Client: The target is a four-helix bundle protein from Bacteroidota, or possibly one domain of it.

Its sequence is: MHEEHLNPRQMPLFQKGREIYDLTQKISDLIPDDDRRLASSKAFMLEDAAMLSVKVAGAEGGDLYDIRMECATLIRKAARDLQNHCNTLTMFGFEHIHYLHLIKEALEEYRLLFVEWVKTFDAWNYAVDRWGLFNPPGVQPDDPDPERGLDGF

The starting minibinder, 94 residues long, is: MSRMEYYYKLSDAKSIIASGHILYGNKGDEESEQEYIDAIELALEIAGSPRADEIVGKAKEIIEKYKDEDLKKAVDLTYSLAKKEVKESLAEQR

A model of the two together, with the target as the first chain:
């Protein structure tokens, strides 16, 4: 069965990440600038939320296994950091709790899409990661690079 | 350049500009614009482009021309321009 590769903007994971970013912008707009406890979360939340679409595009653009895995780890960290900022907003009395419910629900949906997305990474499409972090199973950092044909170069 | 070095440089450069163009398209502000231009410049450096200054200049002109009217167009045109140059530059060194 032949499938055309999706433009990253058409991927469900990307679209969910964009939804989370839009929700985060709404929350950010509602954070008082003069409350130091809440204001510090404002910029960090937007950076974290942006990663959820930005690094999907980076992974798909890079295509190699280790580049995809690196992008995936950055997404995972950003998603957890965003959740932590939402918890901080709740702790310090952020008034618009329905937005926090929406973003938490969207993050769970994102996580489910993310798990399926990571399964699509092609373990045969790799360069050896000499740092040893992002190799496919069974590949060591001192292994020779694969000789497989690299169509598309 | 080895086949794997070529493939890795191409993939690395493409990843950088893919990330940058979505960042700028999402935020559309001066800071993200500069980050995107920096991403294009870095990608062209990785690719070893002999035309990097020209391409960065063209990207800046396109952004300035369209960003206020049609940010998506500014982003799409510069993304296509940068990807094309990365591929051509690396192909020339193969």
């Amino acid at each position: 069965m032949h499938e055309e590769h999706l433009n990253p903007r058409q991927m469900p994971l990307f679209q969910k990440g964009r939804e989370i970013y839009d929700l985060t912008q709404k929350i950010s707009d509602l954070i008082p600038d003069d409350d130091r406890r809440l204001a510090s979360s404002k910029a960090f939340m937007l950076e974290d939320a942006a990663m959820l679409s930005v690094k999907v595009a980076g992974a798909e653009g890079g295509d190699l296994y280790d580049i995809r895995m690196e992008c995936a780890t950055l997404i995972r960290k950003a998603a957890r950091d965003l959740q932590n900022h939402c918890n901080t907003l709740t702790m310090f009395g952020f008034e618009h709790i329905h937005y926090l419910h929406l973003i938490k629900e969207a993050l769970e949906e994102y996580r489910l899409l993310f798990v399926e997305w990571v399964k699509t990474f092609d373990a045969w499409n790799y360069a050896v990661d000499r740092w040893g972090l992002f190799n496919p199973p069974g590949v060591q950092p001192d292994d020779p690079d694969p000789e497989r044909g690299l169509d598309g170069f | 350049m080895s086949r794997m070095e070529y493939y890795y440089k191409l993939s690395d450069a493409k990843s950088i500009i893919a990330s940058g163009h979505i960042l700028y398209g999402n935020k559309g502000d001066e800071e993200s614009e500069q980050e995107y231009i920096d991403a294009i410049e870095l990608a062209l450096e990785i690719a070893g482009s002999p035309r990097a200054d020209e391409i960065v200049g063209k990207a800046k002109e396109i952004i300035e021309k369209y960003k206020d009217e049609d940010l998506k167009k500014a982003v799409d045109l510069t993304y296509s321009l940068a990807k094309k140059e990365v591929k051509e530059s690396l192909a020339e060194q193969r």

Where does it sit?

Consultant: Its first helix lies across a helical surface of the target, running from Arg18 and Tyr21 past Val54 and Gly58 to Ile67, and reaches loops bearing Leu64, Asn125, Leu150 and Phe153. All structures and binding outcomes here are computed predictions, not measurements.

Client: The binder's Ser11 hydrogen-bonds to the backbone of target Gly62 and rests against Leu64. How would binding shift with valine in place of Ser11?

Consultant: It is predicted to weaken, so the start remains the running best. No reliable pose emerges. Valine has no hydroxyl to make that bond, and its branched side chain may fit poorly so near the target's backbone.

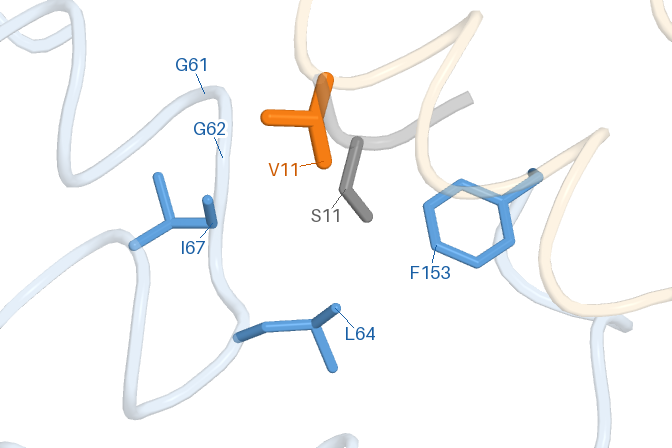
Valine in place of Ser11, with the old side chain gray, the new one orange, and target residues including Gly62 and Leu64 blue. These views use one predicted model apiece and draw its polar contacts as dashes; the text follows the consensus of the predictions, so the two can differ.

Client: Binder Asp12 only grazes target Ile67. Would arginine in place of Asp12 strengthen the grip?

Consultant: Yes, predicted binding strengthens greatly, and this becomes the running best. Arg12 lies against Ile67 and forms a salt bridge with target Glu70. The gain could come from those contacts, from removing a negative charge near an acidic patch, or both.

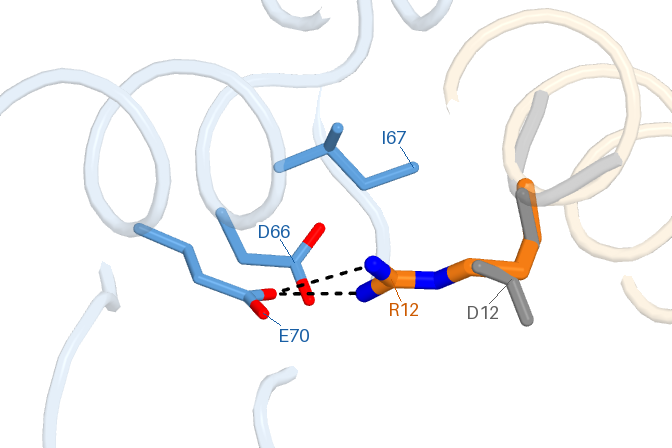
Arginine in place of Asp12, with target Asp66, Ile67 and Glu70.

Client: Binder Leu23 leans on target Val54. Is methionine in place of Leu23 enhancing, neutral or detrimental for affinity?

Consultant: Strongly detrimental in the prediction, so leucine stays. Methionine keeps Val54 and also reaches target Ala50, so the contacts don't explain the loss. Perhaps the longer, more flexible chain is costly to accommodate.

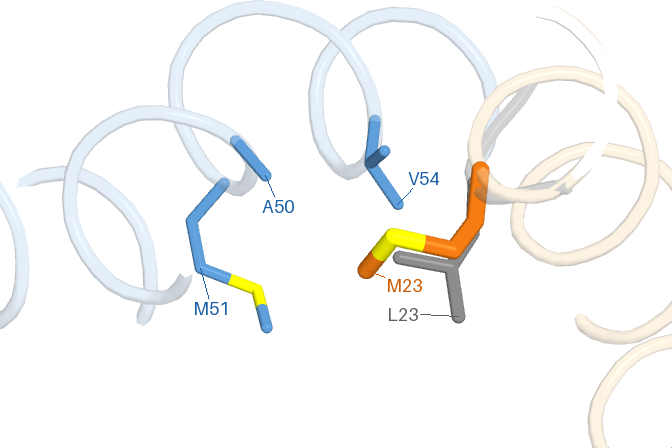
Methionine in place of Leu23, with target Ala50, Met51 and Val54.

Client: Binder Ser19 hydrogen-bonds to the backbone of target Val54. Does histidine in place of Ser19 reduce affinity?

Consultant: Yes, modelled affinity falls sharply, and the mutation is dropped. There is no trustworthy pose to inspect, but a ring probably cannot fit where the small serine reaches the backbone.

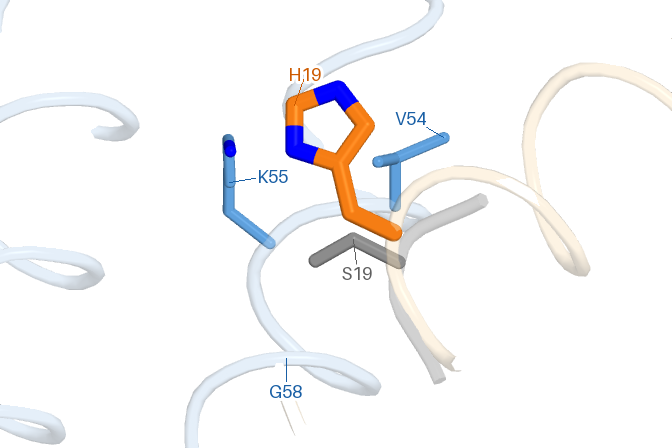
Histidine in place of Ser19, laid onto the earlier design's pose, with target Val54, Lys55 and Gly58.

Client: Binder Tyr8 touches target Leu64, Ile67 and Ala127 and hydrogen-bonds to Asp66. What happens to binding with leucine in place of Tyr8?

Consultant: It is expected to weaken greatly, so tyrosine stays. The binder adopts another pose, with Leu8 against target Phe14 and Val54. This suggests that tyrosine's broad ring and hydroxyl help anchor the original arrangement.

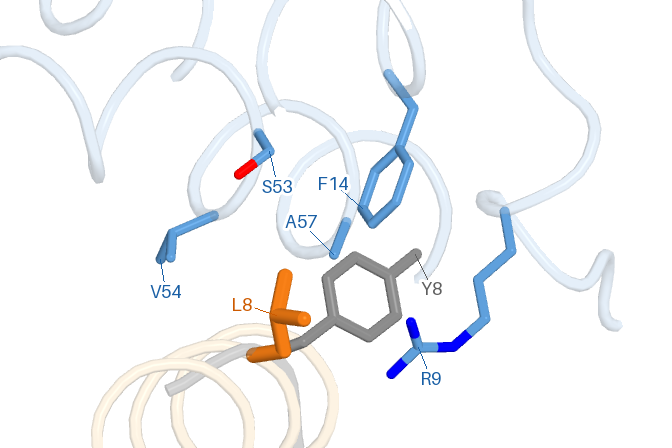
Leucine in place of Tyr8, with the old binder laid onto the variant's pose, near target Phe14 and Val54.

Client: Val75, on the binder's fourth helix, just brushes target Arg9. Would arginine in place of Val75 tighten the grip?

Consultant: No, the predicted grip is far weaker, and the running best stands. The pose changes, and Arg75 finds no lasting partner on the target. Repulsion from the positive Arg9 is a plausible cause.

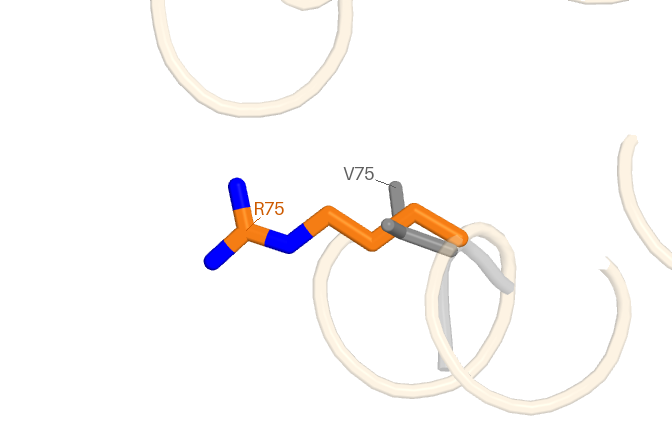
Arginine in place of Val75, with the old binder laid onto the variant's pose and no target residue near enough to draw.

Client: Binder Ile22 nestles among target Arg9, Phe14, Ser53, Val54 and Ala57. How would you classify leucine in place of Ile22?

Consultant: As highly detrimental to computed affinity, so isoleucine stays. The binder sits differently, with Leu22 against target Asp66 and Ala127. The two side chains are equal in size and similarly greasy, so the original pocket probably selects for isoleucine's shape, which branches closer to the backbone.

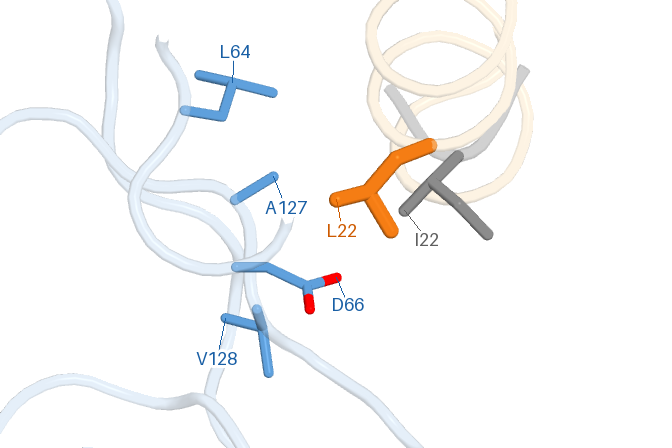
Leucine in place of Ile22, with the old binder laid onto the variant's pose, near target Asp66 and Ala127.

Client: In the running best, Tyr7 rests on target Phe153. Does glutamate in place of Tyr7 lower affinity?

Consultant: No, predicted affinity seems steady, and the mutation is not carried forward. Glu7 only skims target Leu64, so the aromatic contact appears dispensable.

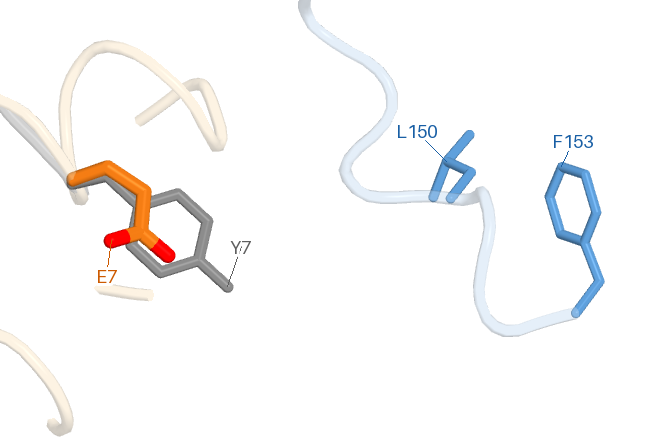
Glutamate in place of Tyr7, with target Leu150 and Phe153.

Client: Binder His21 makes only glancing contact with target Arg9. How would binding shift with methionine in place of His21?

Consultant: It is not expected to shift much, and histidine stays. Methionine meets Arg9 just as lightly, so neither side chain seems to contribute much.

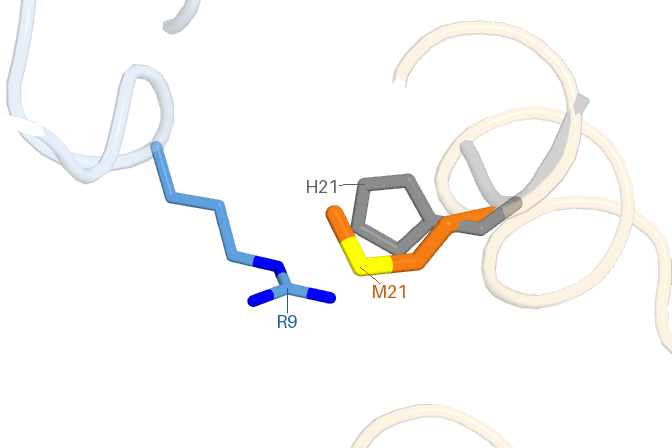
Methionine in place of His21, with target Arg9.

Client: This round returns to binder Tyr7, still against target Phe153. Would arginine in place of Tyr7 strengthen binding?

Consultant: Yes, predicted binding strengthens, and Arg7 joins Arg12 in the running best. It lies along target Leu64 and hydrogen-bonds to Asn125. Since glutamate gives no gain here, the benefit probably comes from arginine's reach and positive, hydrogen-donating tip more than from removing the ring.

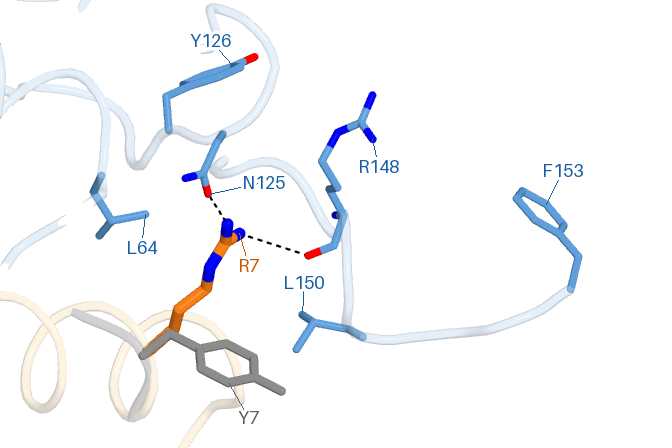
Arginine in place of Tyr7, with target Leu64, Asn125, Leu150 and Phe153.

Client: Binder Arg12 touches target Ile67 and pairs with Glu70. Is alanine in place of Arg12 enhancing, neutral or detrimental?

Consultant: Very detrimental, by the prediction, so arginine stays. Alanine loses the salt bridge and hardly reaches Ile67. Further along, binder Ser19 loses its bond to target Val54, and binder Ile22 its contact with target Arg9. A larger side chain here may therefore help seat the whole helix.

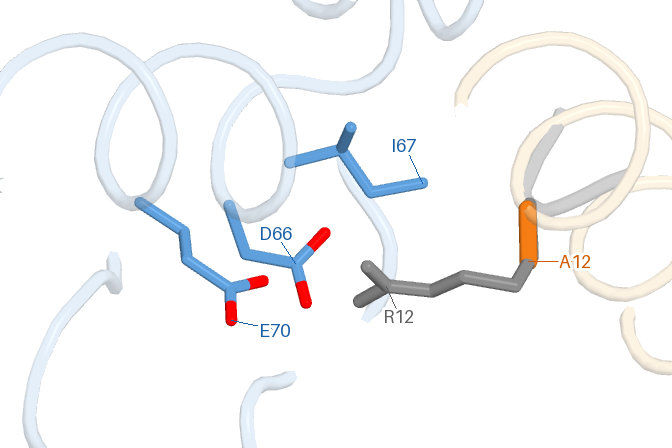
Alanine in place of Arg12, with target Asp66, Ile67 and Glu70.

Client: The running best still has Ser19 bonded to the backbone of target Val54. Does aspartate in place of Ser19 reduce affinity?

Consultant: Yes, computed affinity drops steeply, and serine stays. Yet aspartate touches target Val54, forms a salt bridge with Lys55 and hydrogen-bonds to the backbone of Gly58, so the contacts don't account for the drop. Taken with histidine, it suggests a spot that suits something small and uncharged.

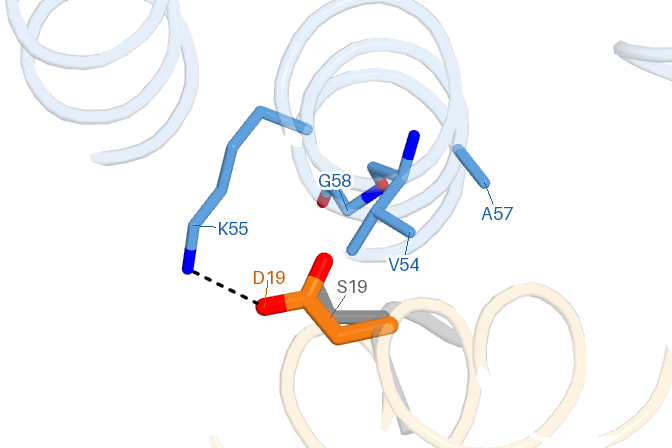
Aspartate in place of Ser19, with target Val54, Lys55 and Gly58.

Client: Binder Leu23 sits against target Val54. How would binding respond to alanine in place of Leu23?

Consultant: It is predicted to hold about level, and the running best is unchanged. Alanine still meets Val54. Given the methionine result, this position seems to tolerate a shorter side chain better than a longer one.

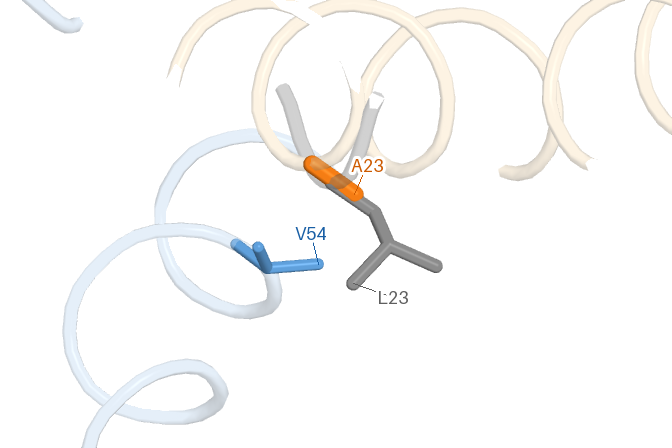
Alanine in place of Leu23, with target Val54.

Client: Binder Asn26 lies against target Arg18 and hydrogen-bonds to both it and Ser53. Would isoleucine in place of Asn26 improve the grip?

Consultant: Yes, the modelled grip improves, and Ile26 enters the running best alongside both arginines. It gives up the hydrogen bonds and settles against target Arg18 and Tyr21. Covering the ring and arginine's hydrocarbon stem is probably worth more than polar bonds that water can also supply.

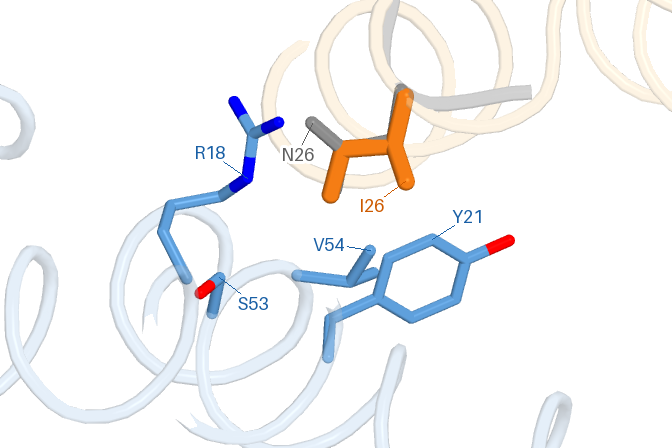
Isoleucine in place of Asn26, with target Arg18, Tyr21 and Ser53.

Client: Binder Met4 contacts target Ala127, Asp145, Pro146 and Leu150. How would you class the effect of arginine in place of Met4?

Consultant: Neutral for predicted affinity, so methionine stays. Arginine keeps Asp145 and Leu150, loses the other two and gains a salt bridge with target Glu147. The new charge pair may simply offset the lost packing.

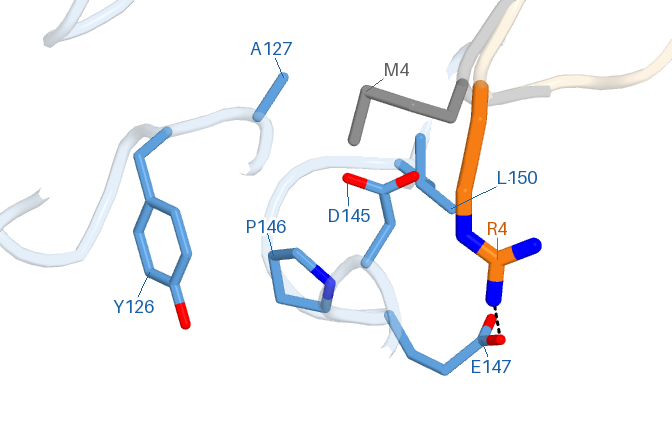
Arginine in place of Met4, with target Ala127, Asp145, Pro146, Glu147 and Leu150.

Client: Binder Ile26 covers target Arg18 and Tyr21. Does valine in place of Ile26 cost affinity?

Consultant: No, computed affinity seems steady, and isoleucine is kept. Valine touches the same residues, so a smaller branched hydrophobic side chain apparently serves as well.

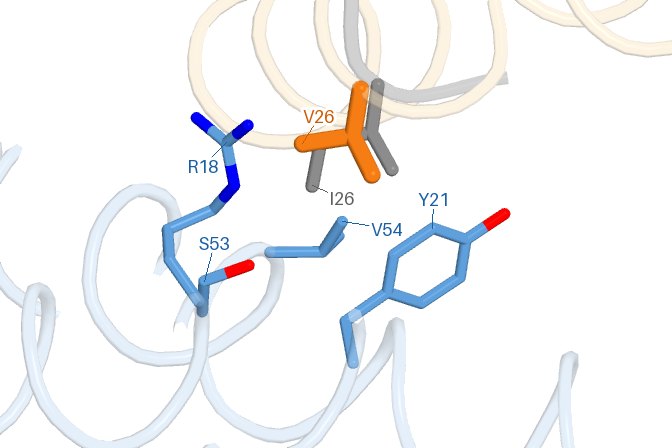
Valine in place of Ile26, with target Arg18 and Tyr21.

Client: Binder Arg12 still meets target Ile67 and Glu70. How would binding shift with leucine in place of Arg12?

Consultant: Little shift is predicted, and arginine stays. Leucine makes no salt bridge and only grazes Ile67, while binder Arg3 loses touch with target Leu150. The salt bridge therefore looks optional, at least with Ile26 present. Bulk may be what separates leucine from alanine, though the contacts don't show why.

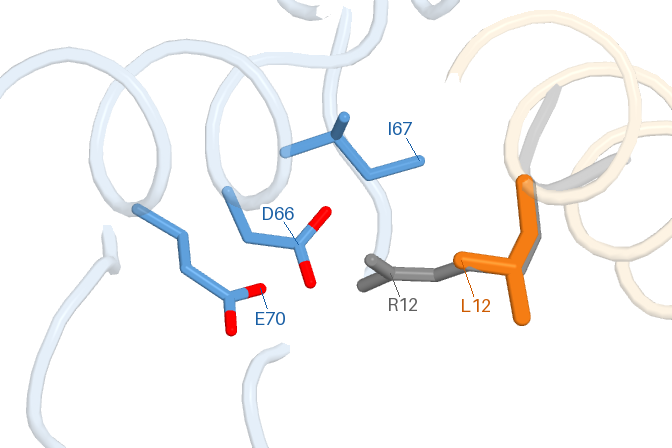
Leucine in place of Arg12, with target Asp66, Ile67 and Glu70.

Client: Which design comes out best overall?

Consultant: The one with arginine in place of Asp12, arginine in place of Tyr7 and isoleucine in place of Asn26. It is predicted to bind far better than the start, with a confidently modelled interface.

Its sequence is: MSRMEYRYKLSRAKSIIASGHILYGIKGDEESEQEYIDAIELALEIAGSPRADEIVGKAKEIIEKYKDEDLKKAVDLTYSLAKKEVKESLAEQR

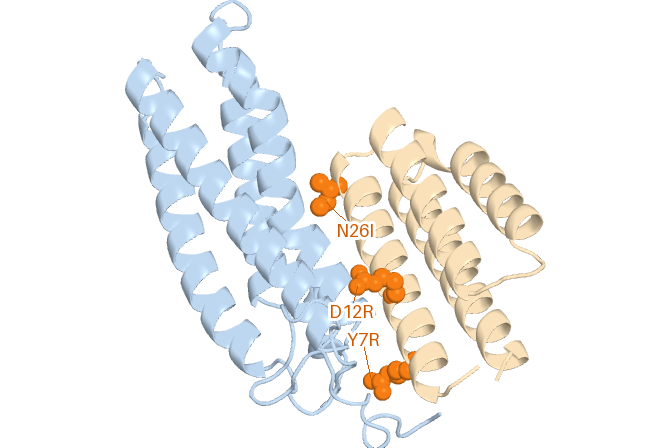
The whole final complex, with the target pale blue, the binder pale orange and the side chains that differ from the start as orange spheres.

Client: What does this target want from a binder, then?

Consultant: The predictions favor one helix carrying most of the interface, anchored by Tyr8 near target Leu64 and Asp66, and by Ile22 near target Phe14 and Val54. Between those anchors, they favor small serines at binder positions 11 and 19, close to the target's backbone.

They also favor arginine at binder position 7, which in the final complex bonds to target Asn125 and Gly149 and pairs with Asp63. Position 12 does best with a sizeable side chain, arginine or leucine, and position 26 with isoleucine or valine against target Arg18 and Tyr21. Positions 4 and 21 tolerate the one substitution tried at each, and position 23 accepts alanine.

On the binder, the predictions argue against leucine at either anchor, valine at 11, aspartate or alanine at 12, histidine or aspartate at 19, methionine at 23 and arginine at 75. As positions 19 and 23 show, extra contacts need not mean better predicted binding.